# Shaping a minibinder against a bacterial TIR domain

The target is a bacterial TIR domain-containing protein. The site spans the edge of a β-sheet and the helices and loops around it.

Target sequence: MKTQIQFFVSYAHADQHSADQFLRCLQEQLAPSKRYAYVLWRDTALLAGERWDDVIQQALADCQFGLLLISPMFLSRDYILTQELPRFINGDAKPFIPVMLKSVNLQRHDLHGLDAYQMFRLDHHLSFDDCGTARKQREFAEALFDQIEHRLDRLVHM

Starting binder, 65 residues: MNELVLEEEEVLAEKERGGYRYKLTRLRYRRSDGSRLYVYRLTPTRLDDPSNEWTYDFGYSEEEQ

Modelled complex:
Amino acid sequence: MKTQIQFFVSYAHADQHSADQFLRCLQEQLAPSKRYAYVLWRDTALLAGERWDDVIQQALADCQFGLLLISPMFLSRDYILTQELPRFINGDAKPFIPVMLKSVNLQRHDLHGLDAYQMFRLDHHLSFDDCGTARKQREFAEALFDQIEHRLDRLVHM
Amino acid sequence: MNELVLEEEEVLAEKERGGYRYKLTRLRYRRSDGSRLYVYRLTPTRLDDPSNEWTYDFGYSEEEQ
Repeated sequence: MKTQIQFFVSYAHADQHSADQFLRCLQEQLAPSKRYAYVLWRDTALLAGERWDDVIQQALADCQFGLLLISPMFLSRDYILTQELPRFINGDAKPFIPVMLKSVNLQRHDLHGLDAYQMFRLDHHLSFDDCGTARKQREFAEALFDQIEHRLDRLVHM
Repeated sequence: MNELVLEEEEVLAEKERGGYRYKLTRLRYRRSDGSRLYVYRLTPTRLDDPSNEWTYDFGYSEEEQ
């Protein structure tokens, strides 16, 4: 039986179209994983009668890792800066991979502490949106999938 | 190939807290081969600036839960 993995993906809503395309490509790689079963986060808060104000906290706590889809809009939104990044950065409470969804300027944009983490890009420079063909988008997802599973192998099987 | 058609979006819950509105939805997509893909999406929206909106996607599965 494969190890079950719950994860989340966080992004600025304005990036939803690009995020949807990215997630389609990634899911194609996750589905046939040999070692891991990537399962839906359960909506246990609604089914188990949990209080609504705990749902976000519990959902994030139940996930083994997260993907942060980085873009200029991501870096500019109040919600992530005041509500969520402190949760990920403070205390190292949850493993995450920052993924470059849209190009950001690593030298001139304020990365809000994310510059302490290795941001995923294809071939060390391409964001997902820079992948101009379906083949390149697939290559992006393939390389990220390898990195996700390498990270999971250290977390789960150490 | 990797075309997804959104077939259903169901709002499961909605709550206001701390200046934000949080909406939890379940989305059902259909792939070109007829199979289904489910996503749970949580969307915080700032009440005094609705253009300031965030999204969490939790899990992807071919199985409804």

All structures and outcomes here are computed, so experiments might tell a different story.

The binder's fourth strand pairs with the target's backbone at Val9 and Tyr11, while its other strands cover the target's Trp52, Ile56 and Tyr79. Each design modifies the current lead, the best sequence so far.

## 1. N2D + L4I + Y20E

What does N2D + L4I + Y20E do to binding? It weakens predicted binding, so the starting binder stays.

Originally, binder Asn2 grazes the target's Arg24, Leu4 rests against it, and Tyr20 meets the target's Tyr79. The variant cannot be placed reliably, so its contacts offer no explanation.

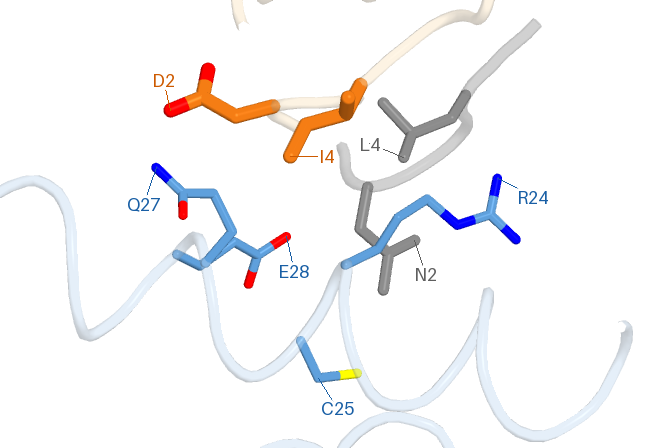
L4I and N2D near target Arg24, Gln27 and Glu28, with old side chains gray, new ones orange and target residues blue. In every panel, a dashed line is a polar contact in that particular model; the description keeps to bonds found in a majority of the models.

## 2. N52D + Y60F

What would you expect from N52D + Y60F? Stronger binding is predicted, and this becomes the current lead.

In a binder loop, Asn52 only brushes the target; Asp52 settles against target Arg77 and hydrogen-bonds to the backbone of Asp78, despite their shared negative charge. Binder Phe60 keeps tyrosine's contacts with target Phe7 and Leu23 and adds Gln27 and Leu30. Dropping the hydroxyl may suit this largely nonpolar patch, though either replacement could be responsible.

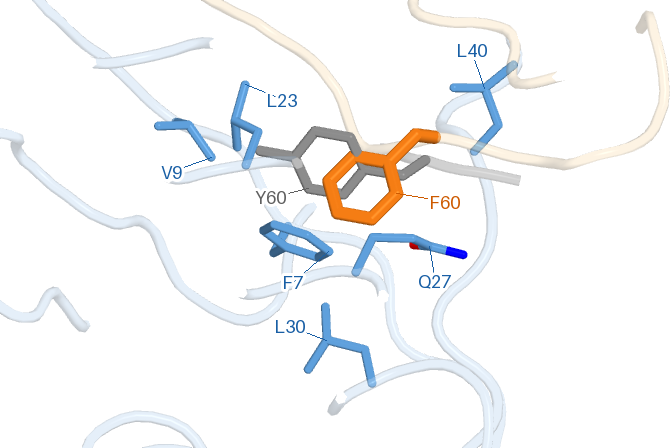
Y60F among target Phe7, Leu23, Gln27 and Leu30.

## 3. T55N

Does T55N retain, exceed or fall short of the current lead's binding? It exceeds it in the prediction and is carried forward.

Both residues pair the binder's fourth strand with the backbone of target Tyr11. Threonine hydrogen-bonds to target His13, whereas asparagine lies against that ring and bonds to target Gln16. The amide's longer reach probably fits this polar corner better.

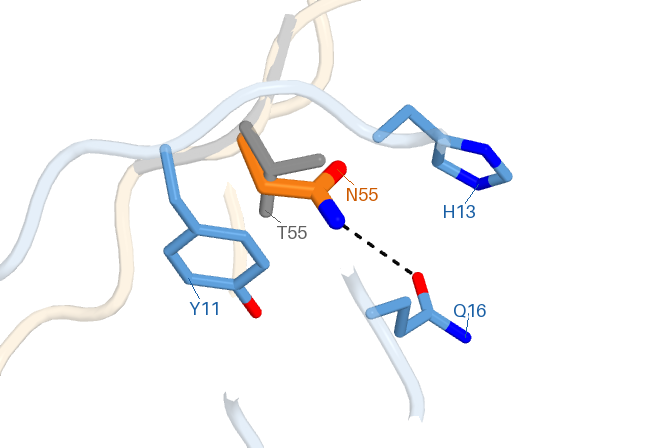
T55N beside target Tyr11, His13 and Gln16.

## 4. L12Y

Is L12Y a gain-of-affinity replacement? No, predicted affinity is about the same, and leucine stays.

On the binder's first strand, Leu12 only skims target Leu47, and Tyr12 finds no lasting partner. The position seems peripheral.

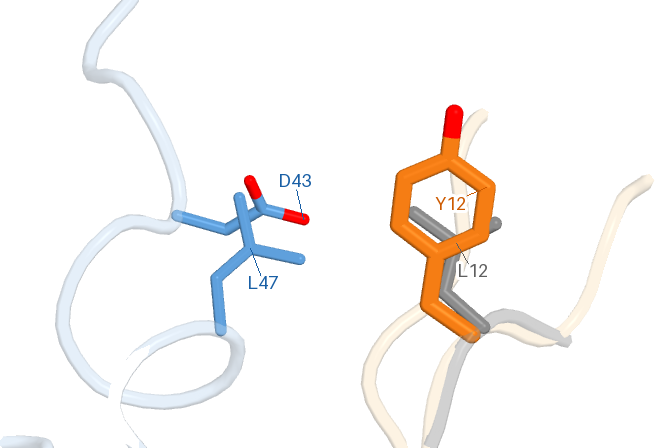
L12Y near target Asp43 and Leu47.

## 5. E3N

Does E3N loosen the binder's hold? No, the modelled hold is essentially unaffected, and the current lead stands.

Glutamate and asparagine at this binder loop position both just graze target Arg24, suggesting the charge contributes little. A new hydrogen bond from binder Tyr56 to target Arg87 brings no evident benefit.

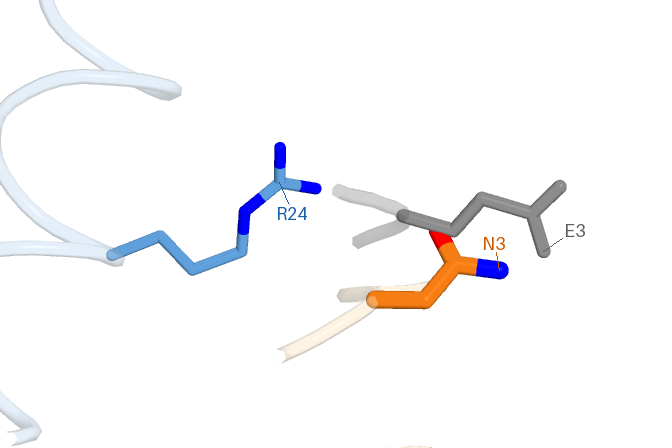
E3N beside target Arg24.

## 6. R17E + G59P

What does R17E + G59P do to binding? It strengthens predicted binding, and both replacements are kept.

On the binder's first strand, Arg17 hovers at the edge of target Asp53 and Asp54. Glu17 instead forms a salt bridge with target Arg51 and a hydrogen bond to the backbone of Trp52. Binder Pro59 leans on target Phe7, giving up glycine's backbone hydrogen bond to it. Charge pairing, a stiffer loop or both may help.

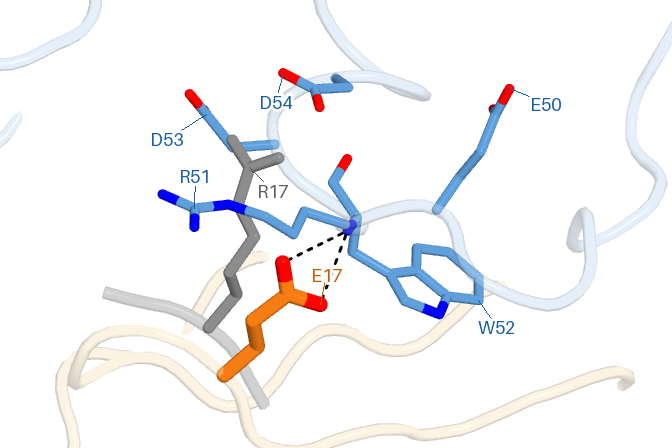
R17E near target Arg51, Trp52, Asp53 and Asp54.

## 7. L37I + N55T

What would you expect from L37I + N55T? Expect much weaker binding; the pair is dropped.

On the binder's third strand, Ile37 touches target Gln27 just as leucine does. Binder Thr55 regains its hydrogen bond to target His13 but loses asparagine's side-chain bonds to Tyr11 and Gln16. Design 3 points to this reversal as a cause, though isoleucine may add to the cost.

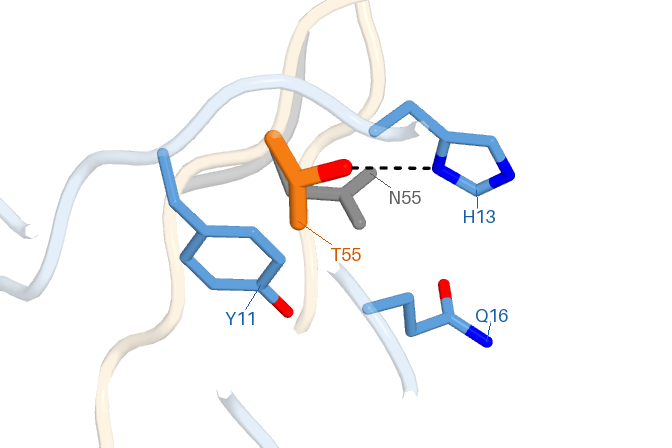
N55T beside target Tyr11, His13 and Gln16.

## 8. F58Y + F60V

Does F58Y + F60V match, beat or trail the current lead? Its predicted binding trails far behind, so neither replacement stays.

On the fourth strand, binder Tyr58 keeps contact with target Phe8, Trp41 and Ala59 but loses Leu60. Binder Val60 touches target Leu40 yet gives up the backbone bond to it, along with the contacts to Leu23 and Gln27. A hydroxyl in greasy surroundings and a missing ring are both plausible costs.

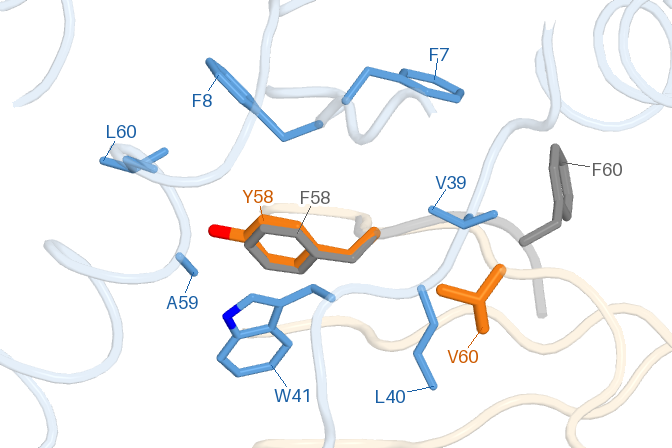
F58Y and F60V near target Phe8, Leu40, Trp41 and Ala59.

## 9. R31I + T43Y

Does R31I + T43Y raise affinity? No, predicted affinity falls sharply, and the current lead stays.

Binder Ile31, on the second strand, trades a faint contact with target Gln27 for a closer one with Arg24. Binder Tyr43, on the third, presses against target His13, which threonine hardly reaches. Elsewhere, binder Glu17 loses target Arg51 and Trp52 and sits near the negative Asp53, a shift that may outweigh the new contacts.

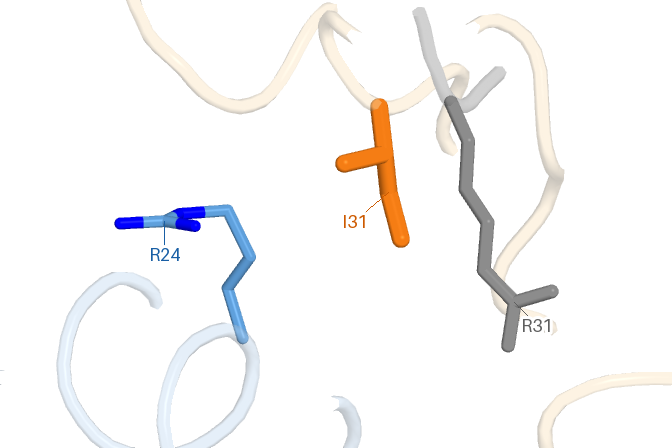
R31I near target Arg24, with the old binder laid onto the new pose.

## 10. D52N + F60A

Does D52N + F60A reduce the binder's hold? Yes, the modelled hold is greatly reduced, and the design is set aside.

Binder Asn52 escapes the like charge of target Asp78 but loses aspartate's current bond to the backbone of Tyr79. Binder Ala60 no longer reaches target Leu23 or Gln27, and its backbone bond to Leu40 disappears. As in design 8, a small side chain seems to leave this patch underfilled.

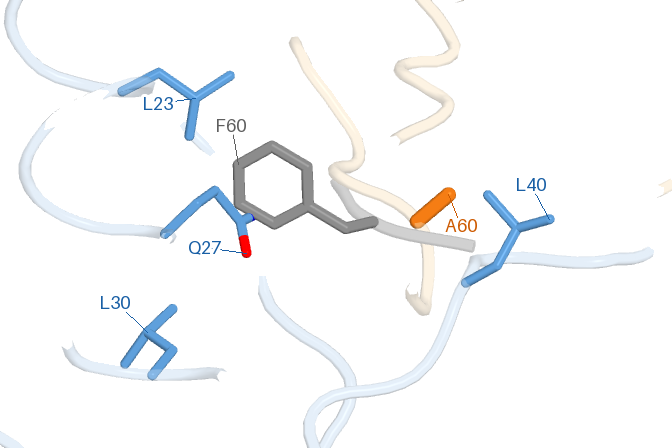
F60A among target Leu23, Gln27, Leu30 and Leu40.

## 11. N55L + D57W

What does N55L + D57W do to binding? It greatly weakens predicted binding and is discarded.

In the current lead, binder Asn55 and Asp57 both hydrogen-bond to target Tyr11 from the paired strand. Replacing them with hydrophobic bulk might disturb that network, but the variant has no trustworthy placement to confirm this.

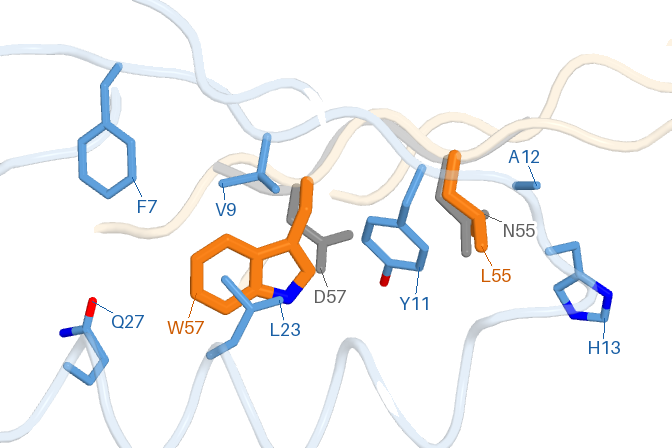
D57W and N55L near target Val9, Tyr11, His13 and Leu23.

## 12. K15V + E53Q

What would you expect from K15V + E53Q? Weaker binding is the prediction, so the current lead remains.

Binder Val15, on the first strand, still meets target Trp52, and Gln53 preserves its loop's backbone bond to target His13. These contacts explain little. Farther away, binder Glu17 stops resting against target Trp52, and binder Phe60 loses its backbone bond to target Leu40.

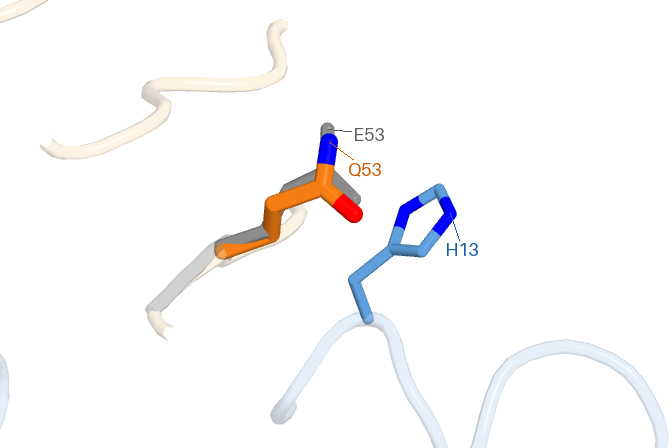
E53Q beside target His13.

## 13. Y20F + V39L + F60W

Does Y20F + V39L + F60W retain, exceed or fall short of the current lead's binding? It is predicted to exceed it, and all three are adopted.

Binder Trp60 keeps phenylalanine's contacts and extends to target Phe7 and Leu30. On the second strand, binder Phe20 adds target Gln83 while staying against Tyr79. On the third, Leu39 just reaches target Leu23, where valine has no steady partner. Fuller nonpolar coverage is a reasonable explanation, though the credit cannot be divided.

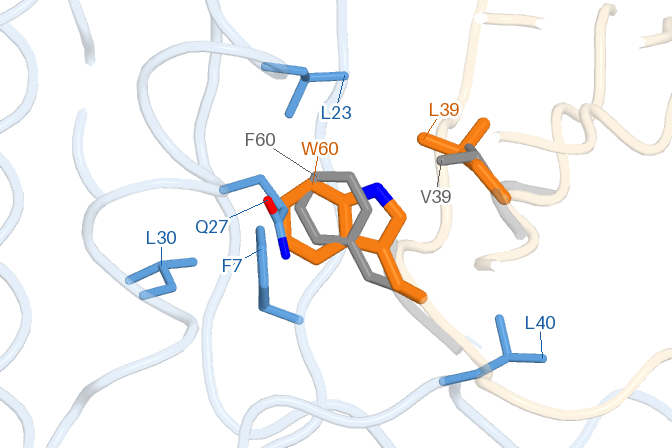
F60W and V39L among target Phe7, Leu23, Gln27 and Leu30.

## 14. N55V + W60F

Is N55V + W60F a gain in affinity? No, computed affinity drops steeply, and neither is kept.

Binder Val55 maintains strand pairing, but its side chain cannot hydrogen-bond to target Tyr11 or Gln16. The smaller ring of binder Phe60 loses target Phe7. Either loss could matter.

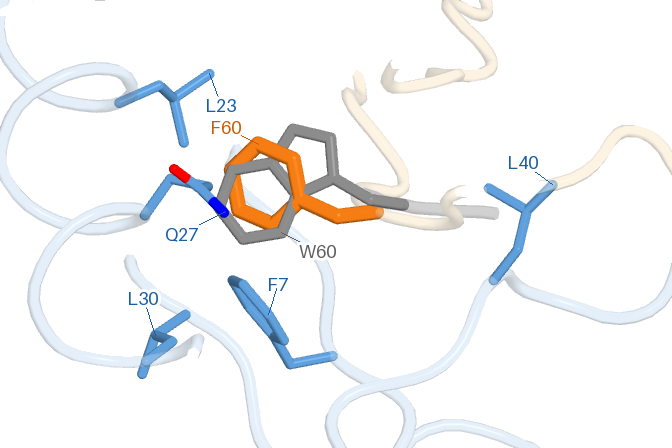
W60F among target Phe7, Leu23, Gln27 and Leu30.

## 15. D52E + N55L

Does D52E + N55L weaken the binder's grip? Yes, the predicted grip is far weaker, leaving the current lead in place.

The longer binder Glu52 stays against target Arg77 but misses the backbone of Tyr79. Binder Leu55 touches target Tyr11, His13 and Gln16 without asparagine's side-chain hydrogen bonds. Filling the space appears to be a poor substitute for well-placed polar groups.

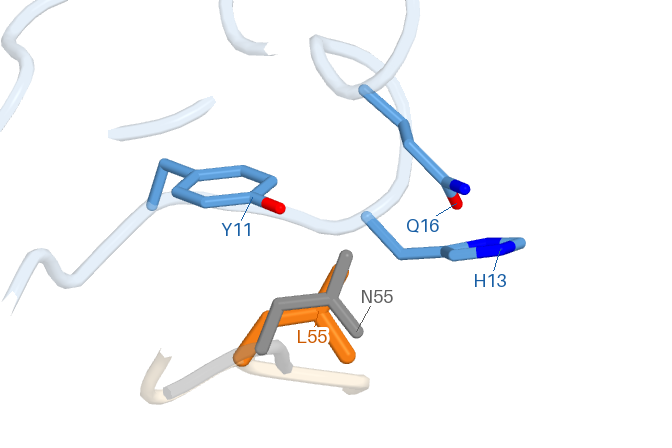
N55L beside target Tyr11, His13 and Gln16.

## 16. N2K + P44V + R46Y

What does N2K + P44V + R46Y do to binding? Nothing notable; predicted binding holds steady, and the current lead is retained.

On the binder's third strand, Val44 gives up proline's contact with target Tyr79. Binder Tyr46 picks up that ring and Gln83, whereas arginine only skims target Asp78. Binder Lys2 has less contact with target Glu28 than asparagine does. The gains and losses may simply cancel.

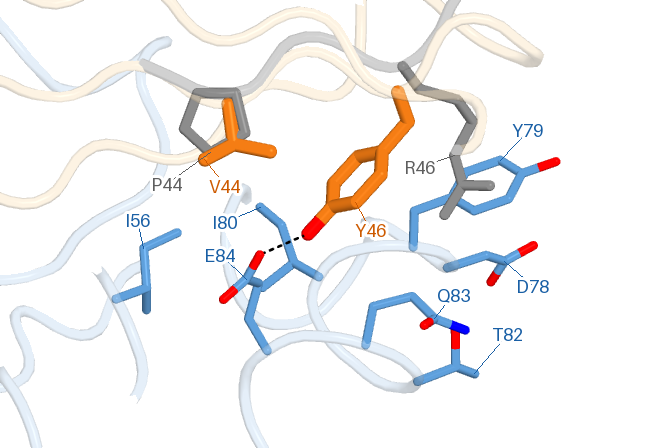
R46Y and P44V near target Ile56, Tyr79, Gln83 and Glu84.

## What this target wants

Design 13 is the best overall, with far stronger predicted binding than the start and a confidently modelled interface. It carries R17E + Y20F + V39L + N52D + T55N + G59P + Y60W.

Final binder: MNELVLEEEEVLAEKEEGGFRYKLTRLRYRRSDGSRLYLYRLTPTRLDDPSDEWNYDFPWSEEEQ

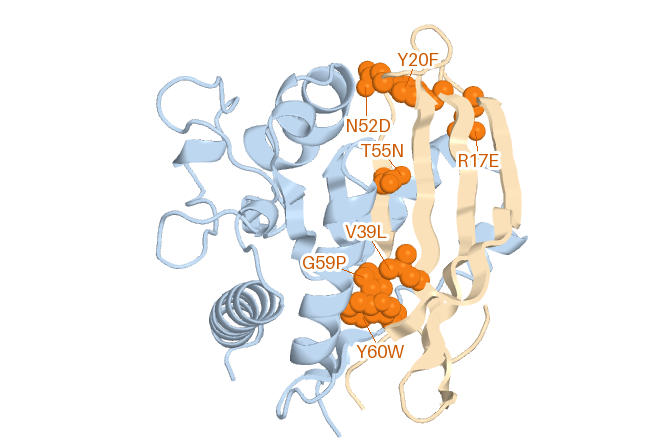
The final complex, with the target pale blue, the binder pale orange and side chains that differ from the start as orange spheres.

The predictions favor a binder strand paired with the target's backbone from Val9 to His13. Binder Trp54, Tyr56 and Phe58 make broad aromatic contacts, and Arg41 forms a salt bridge with target Asp20, though none is tested alone. The clearest preference is asparagine at binder position 55, bonding to target Tyr11 and Gln16.

Combined replacements suggest the rest. Binder position 60 suits a large aromatic ring against target Phe7, Leu23 and Leu30. Position 52 suits aspartate within reach of the target's backbone at Tyr79, position 17 glutamate near target Arg51 and Trp52, and position 20 a ring against target Tyr79.

The predictions argue against threonine or aliphatic side chains at binder position 55, small ones at 60, and changes that cost Asp52 its hydrogen bond.